The target is an ACT domain-containing protein from Bacteroidota, or possibly one domain of it: MIKILGIKIIDRIKEAGLTQGVLSKHASVITTRMGFHEVTDEVCSREAYIIIHLNGDPSEYERLEKDLEVLGGIEIREMVFNSENEPQNNLPGSGNVEILGLLVERAPEVVISVQKIFTSYGCNIRTRLGVNEVFFGQPAGMIILELKGDIKQRLLLERDLKSLQKVHVRTMVF

The starting design is a minibinder of 76 residues: GRNVDVPIEIEKGEDFALVKIKVKDVPVSVEVDSSDLQEIKTEVRDLEVNGKKFTPYIFIIPVGKKVYELVVIFEN

Predicted complex (target, then binder):
């Protein structure tokens, strides 16, 4: 089972230290994470987002999630890649930040098709994180997309990616 | 900061820059807006939890008004 956690910290000035403490406590299952926030002169953006790639003992995933759930001032979303079935959606967010997770089974034709879609929707992709994965014993790629732009175009991007075989698509919205 | 010898390749295109990082043979990539990408800062830390030792590699990637923090963690 491959799991990605998304965390929105509502006020990073107040809450980031406690969140970092929990993530450090569970380092054994966190192989890669990417945080981001905006920096402005007015009030240093208080919101922060962390996307966490879990890899390790699944029983520790539950402990991590429980430790996070008792923290105040955060929102948690998840993506689960354990079968070809679409998992249930997370709770609705405000729609300020939309993240797609793509688990791409490695084959040349699949990689080419994914790249063509990224090119067609370049205006809707703000940031792309790519890491290696193993899915049912086979090489795969995990791609995390931070989306931007028109909501209709973002839905078309998601639709086109979901139309590909060997590409597993999950979504989280904050 | 600590002295860190981590290869970072930046392939700049017209609209996007691809930041390719290889940490102990583990490739990670981040694609960001090329016009706003600033100097990347690299840091390595030591972390011990329940008798296990970990080495987090931290990459601070400023892109205009946004700062991305990429962390890749290895168990020693």

The site spans two target strands, Thr31 to Glu38 and Arg126 to Asn132, along with nearby loops and a helix bearing Ser24, Lys25, Ala27 and Ser28. The binder's third and sixth strands pair with the target strands through backbone hydrogen bonds, while its fourth and fifth meet the helix. Every structure and every change in binding here is a computed prediction, with nothing measured. Each trial makes replacements in the baseline, the best design so far, and is compared with it.

Would Lys65Glu + Val72Ser strengthen the binder's grip on the target? No, the predicted grip weakens. Binder loop position 65 keeps its backbone hydrogen bond to the target's Val39, but now puts a negative charge near the target's Glu38, so repulsion is a plausible cause. Binder position 72, in the sixth strand, only grazes the target's Thr31 and Thr32 with either side chain, though serine may support the strand less well.

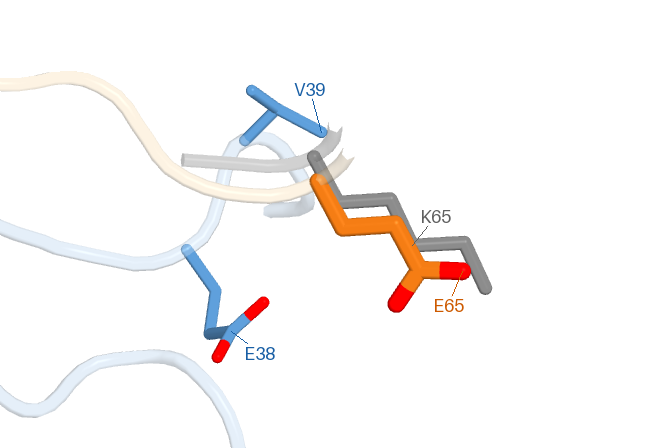
Lys65Glu is shown near the target's Glu38 and Val39, with the old side chain in gray, the new one in orange and target residues in blue. Only one of the repeated predictions is pictured each time, with dashes for its possible hydrogen bonds; the description keeps to bonds found in a majority of the models.

Does Val49Ile + Lys65Ala compromise recognition of the target? Yes, modelled recognition suffers badly. Val49, in the binder's fourth strand, rests against the target's Lys25, and binder Lys65 bonds to the target's Val39 backbone. Neither new residue keeps a lasting contact, and binder Val28 also leaves the target's Val131. Such scattered losses suggest that the whole binder shifts.

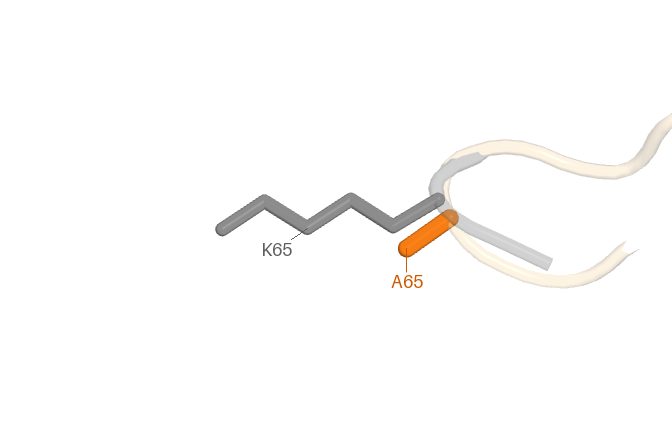
Lys65Ala is shown with the old binder laid onto the new pose, and no target residue is near enough to draw.

Should Tyr68Gln + Glu69Thr bind worse than the baseline? Yes, it is predicted to bind far worse. Tyr68, in the binder's sixth strand, lies against the target's Met34, Phe36 and Thr127 and hydrogen-bonds to Thr127 and Glu146. Glutamine retains only the bond to Thr127. Binder position 69 keeps its backbone bond to the target's Gly35, so the missing aromatic ring is the likelier cause.

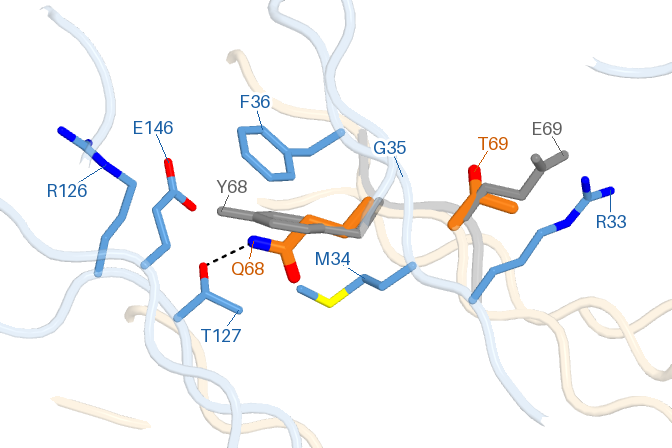
Tyr68Gln + Glu69Thr is shown with the target's Arg33, Met34, Gly35, Phe36, Arg126, Thr127 and Glu146.

How does Phe54Ile + Lys66Ser compare with the baseline in affinity? It falls far short in the prediction, which cannot place the binder reliably. In the baseline, Phe54 on the binder's fifth strand covers the target's Ala27 and Ser28. Lys66 on the sixth lies along the target's Phe36, Glu38 and Arg126 and forms a salt bridge with Glu146. Isoleucine lacks the flat ring and serine lacks both reach and charge, so either could be responsible.

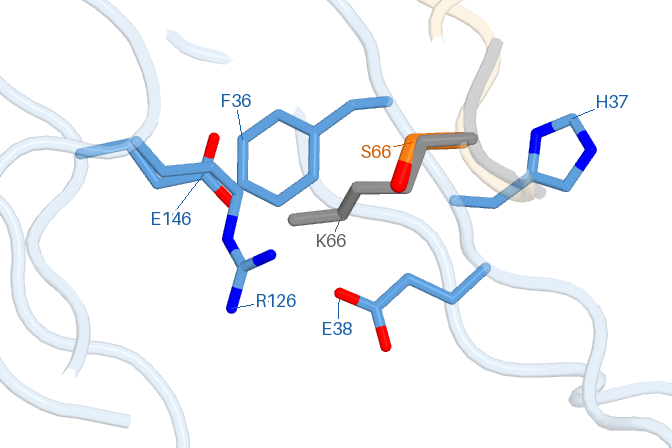
Lys66Ser is shown with the target's Phe36, His37, Glu38, Arg126 and Glu146.

Would Phe54Val + Leu70Tyr be likely to loosen the binder's hold? Yes, the computed hold is far weaker, and the binder's position is again uncertain. Valine offers much less surface to the target helix than phenylalanine. Leu70, in the binder's sixth strand, only brushes the target's Thr32, Arg33, Met34 and Leu129, but a bulky tyrosine might crowd them.

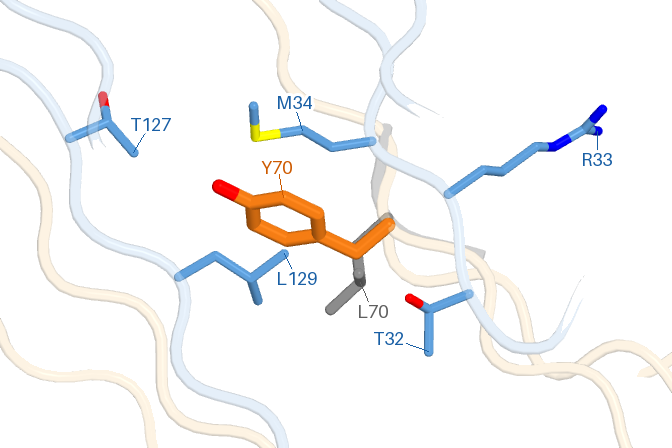
Leu70Tyr is shown with the target's Thr32, Arg33, Met34, Thr127 and Leu129.

Is Glu69Leu + Leu70Gln better, worse or the same for binding? It is predicted to be far worse, with no dependable binding arrangement. Binder Glu69 pairs with the target's Gly35 through its backbone, which leucine could in principle do too. The replacements reverse the polar and nonpolar pattern of this stretch, and may thereby unsettle the strand or put a polar group beside the target's Met34 and Leu129.

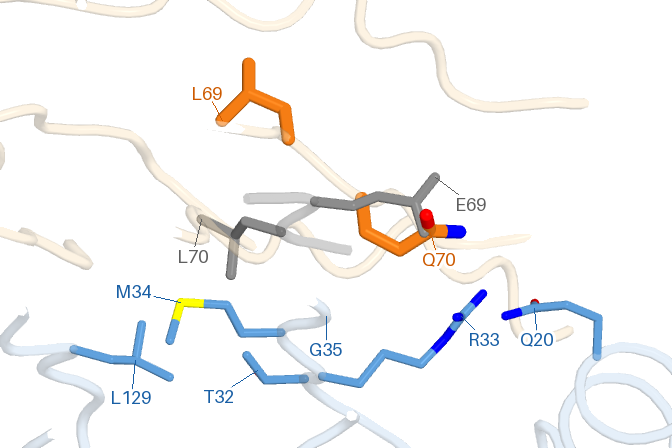
Glu69Leu + Leu70Gln, laid onto the earlier design's pose, is shown with the target's Gln20, Thr32, Arg33, Met34, Gly35 and Leu129.

Would Phe16Ile + Val28Trp tighten the grip? No, the modelled grip is much weaker. Binder loop position 16 loses its faint contact with the target's Gly122, Ile125 and Arg126. In the binder's third strand, Trp28 keeps valine's contact with the target's Val131 and adds a hydrogen bond to Thr32. The contacts do not explain so large a drop, though tryptophan's bulk may fit poorly.

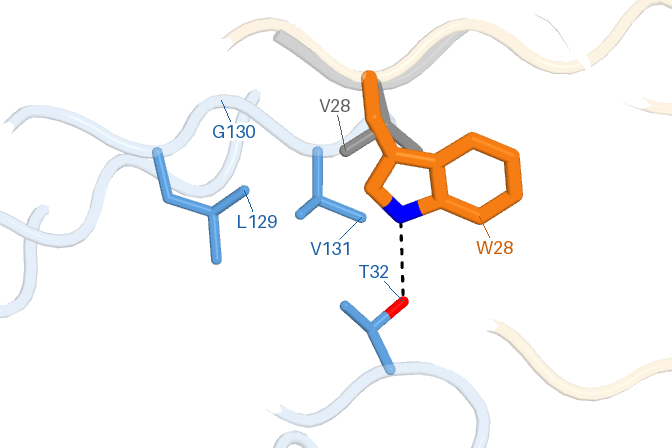
Val28Trp is shown with the target's Thr32, Leu129, Gly130 and Val131.

Does Gln38Arg + Pro56Leu impair recognition? No, predicted recognition improves, and this becomes the baseline. Neither binder position, 38 in a loop or 56 in the fifth strand, touches the target consistently before or after. However, binder Asp33 now lies against the target's Arg126, forming a backbone hydrogen bond and a salt bridge. The effect seems indirect, perhaps because leucine, unlike proline, can donate a backbone hydrogen bond within the binder's sheet, but neither replacement is tested alone.

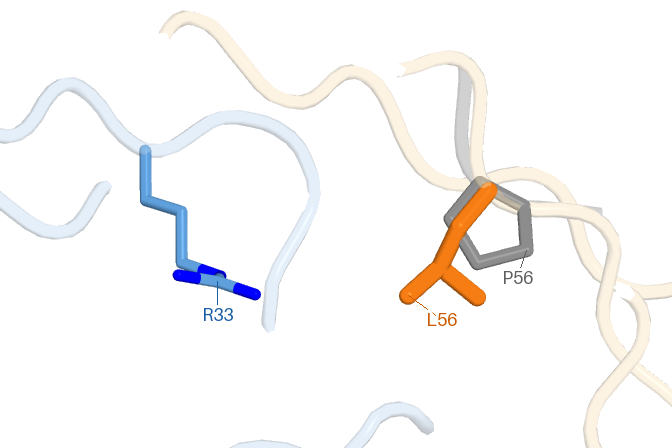
Pro56Leu is shown with the target's Arg33.

Should Asp33Leu + Phe54His bind less well than this baseline? Yes, it is expected to bind worse. Binder loop residue Asp33 forms salt bridges with the target's Arg126 and Lys148. Leucine keeps the backbone bond to Arg126 but trades the charge pairing for contact with the target's Gly122 and Ile125. Binder His54 still touches the target's Ala27 and hydrogen-bonds to Ser28, so a flat ring may partly stand in for phenylalanine.

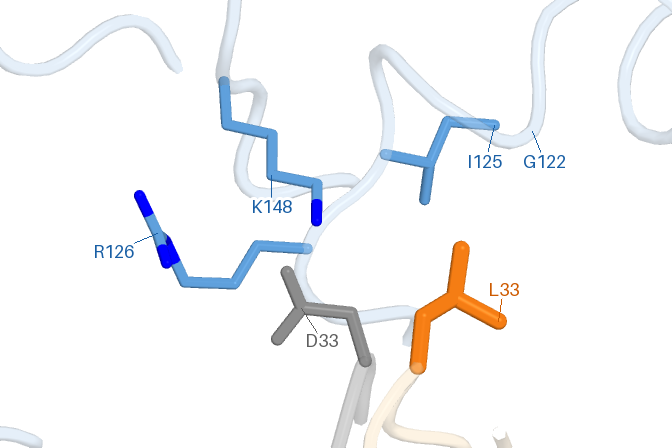
Asp33Leu is shown with the target's Gly122, Ile125, Arg126 and Lys148.

How does the affinity of Asp33Val + Lys65Arg compare with the baseline's? Its computed affinity falls short. Binder Val33 retains only the backbone bond to the target's Arg126, while binder Arg65 keeps its bond to the target's Val39 and adds contact with Thr40. With both uncharged substitutes appearing in weaker designs, this positive patch of the target probably prefers an acidic partner.

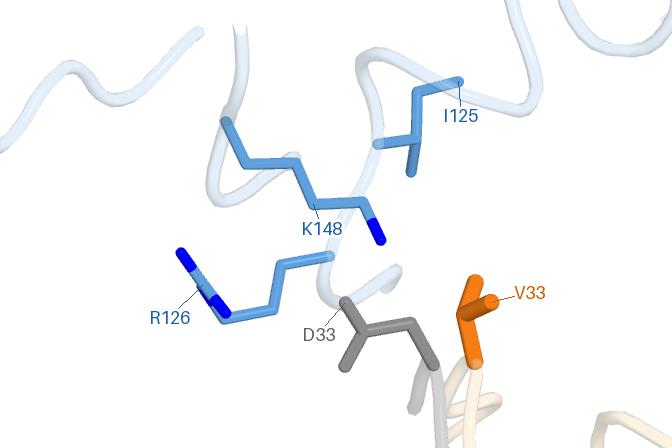
Asp33Val is shown with the target's Ile125, Arg126 and Lys148.

Is Val26Lys + Val49Thr likely to compromise the hold? No, the predicted hold tightens, and both replacements enter the baseline. In the binder's third strand, Val26 has no regular target contact, whereas the longer lysine reaches the target's Thr32 with a hydrogen bond. Binder Thr49 sits more lightly on the target helix than valine, while neighbouring binder Asn50 gains a hydrogen bond to the target's Lys25 backbone. Either new polar contact could account for the gain.

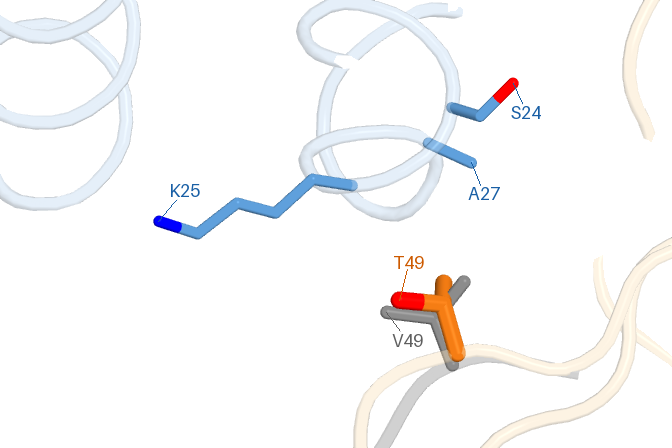
Val49Thr is shown with the target's Ser24, Lys25 and Ala27.

For binding, is Phe54Asn + Lys65His better, worse or the same? It is far worse in the model, which finds no trustworthy placement. The baseline has binder Phe54 against the target's Ala27 and Ser28, and binder Lys65 bonded to the target's Val39. Histidine could still make that backbone bond, but small, polar asparagine cannot reproduce the ring's surface, making it the stronger suspect.

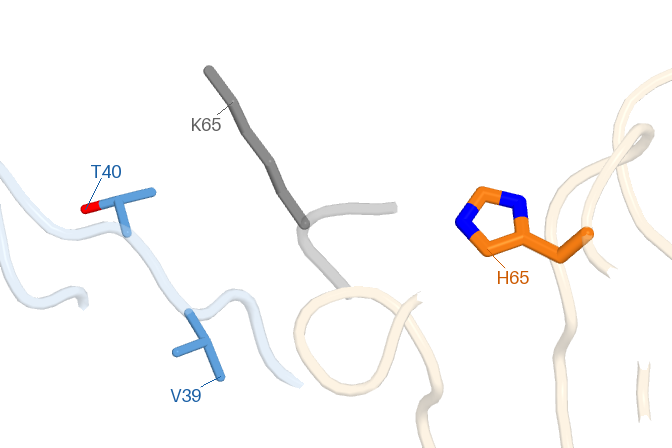
Lys65His, laid onto the earlier design's pose, is shown with the target's Val39 and Thr40.

Would Val30Leu + Lys66Arg strengthen the grip? Yes, predicted binding strengthens, and the pair is carried forward. In the binder's third strand, Val30 only skims the target, whereas the longer leucine settles against the target's Leu129. Binder Arg66 keeps lysine's salt bridge to the target's Glu146, adds one to Glu38, and restores contact with Phe36 and Glu38, though it remains near the positive Arg126. Both nonpolar fit and arginine's broader charged group may contribute.

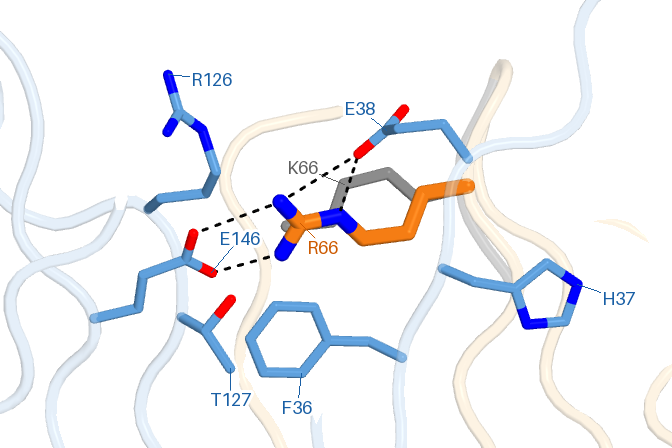
Lys66Arg is shown with the target's Phe36, His37, Glu38, Arg126, Thr127 and Glu146.

Does Glu31Ala + Ile73Leu harm recognition? No, computed recognition is about unchanged, and the baseline stays. Ala31, in the binder's third strand, loses the salt bridge to the target's Arg128 but keeps its backbone bond and contact there. Leu73, in the sixth, preserves the contacts with the target's Ile30 and Thr31 and also reaches Ala27. Either the salt bridge matters little or the added contact offsets its loss.

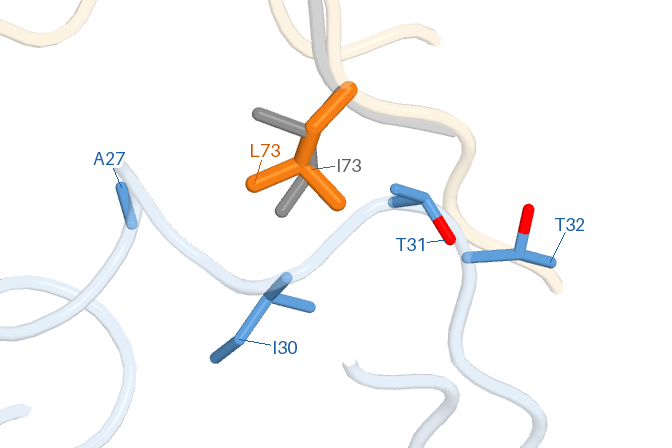
Ile73Leu is shown with the target's Ala27, Ile30, Thr31 and Thr32.

Should Lys65His + Val67Gln bind worse than the baseline? No, it is predicted to bind about equally, and the baseline stands. Binder His65 keeps the backbone bond to the target's Val39, and Gln67 in the sixth strand bonds to and rests on the target's His37 as valine does. A salt bridge from binder Glu69 to the target's Arg33 disappears at little apparent cost. Histidine's tolerance here further implicates Phe54Asn in the earlier pairing.

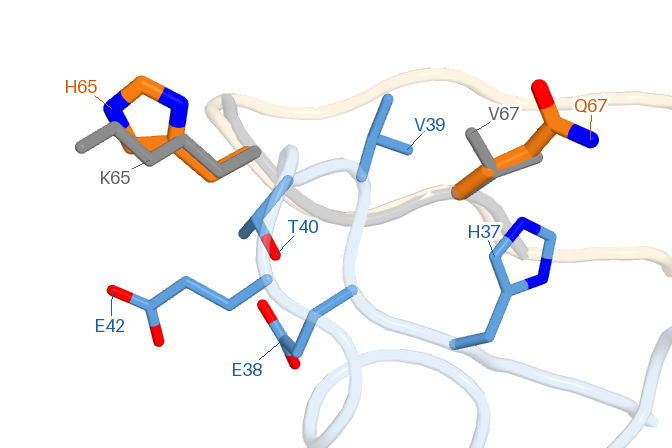
Lys65His + Val67Gln is shown with the target's His37, Glu38, Val39, Thr40 and Glu42.

The best design overall carries Val26Lys + Val30Leu + Gln38Arg + Val49Thr + Pro56Leu + Lys66Arg. It has a confidently modelled interface and is predicted to bind far better than the start: GRNVDVPIEIEKGEDFALVKIKVKDKPVSLEVDSSDLREIKTEVRDLETNGKKFTLYIFIIPVGKRVYELVVIFEN

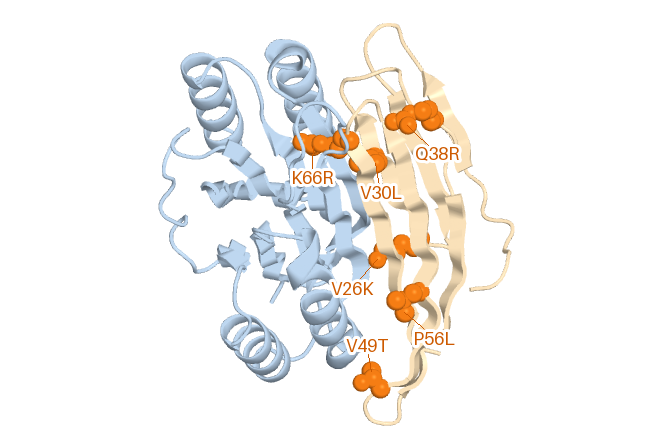
The final complex is shown with the target in pale blue, the binder in pale orange and side chains that differ from the start as orange spheres.

The predictions favor a binder that pairs its backbone with both target strands and supports that pairing with well-fitted side chains. Because replacements come in pairs, individual preferences remain inferences. The favored nonpolar contacts are binder Tyr68 over the target's Met34 and Phe36, binder Phe54 against the helix at Ala27 and Ser28, and binder Val28 and Leu30 against the target's Val131 and Leu129.

Around these, the models favor complementary polar groups: binder Asp33 for the target's Arg126 and Lys148, binder Arg66 for the target's Glu38 and Glu146, and binder Lys26 for the target's Thr32. Binder Thr49 and Asn50 both hydrogen-bond to the target's Lys25 backbone in the final model, and binder Arg38 and Leu56 are worth retaining together. Binder positions 31, 67 and 73 appear more forgiving.

On the binder, the predictions discourage removing the ring at 54 or 68, making 33 nonpolar, shortening 66, putting an acid or alanine at 65, or introducing tryptophan at 28 or tyrosine or glutamine at 70.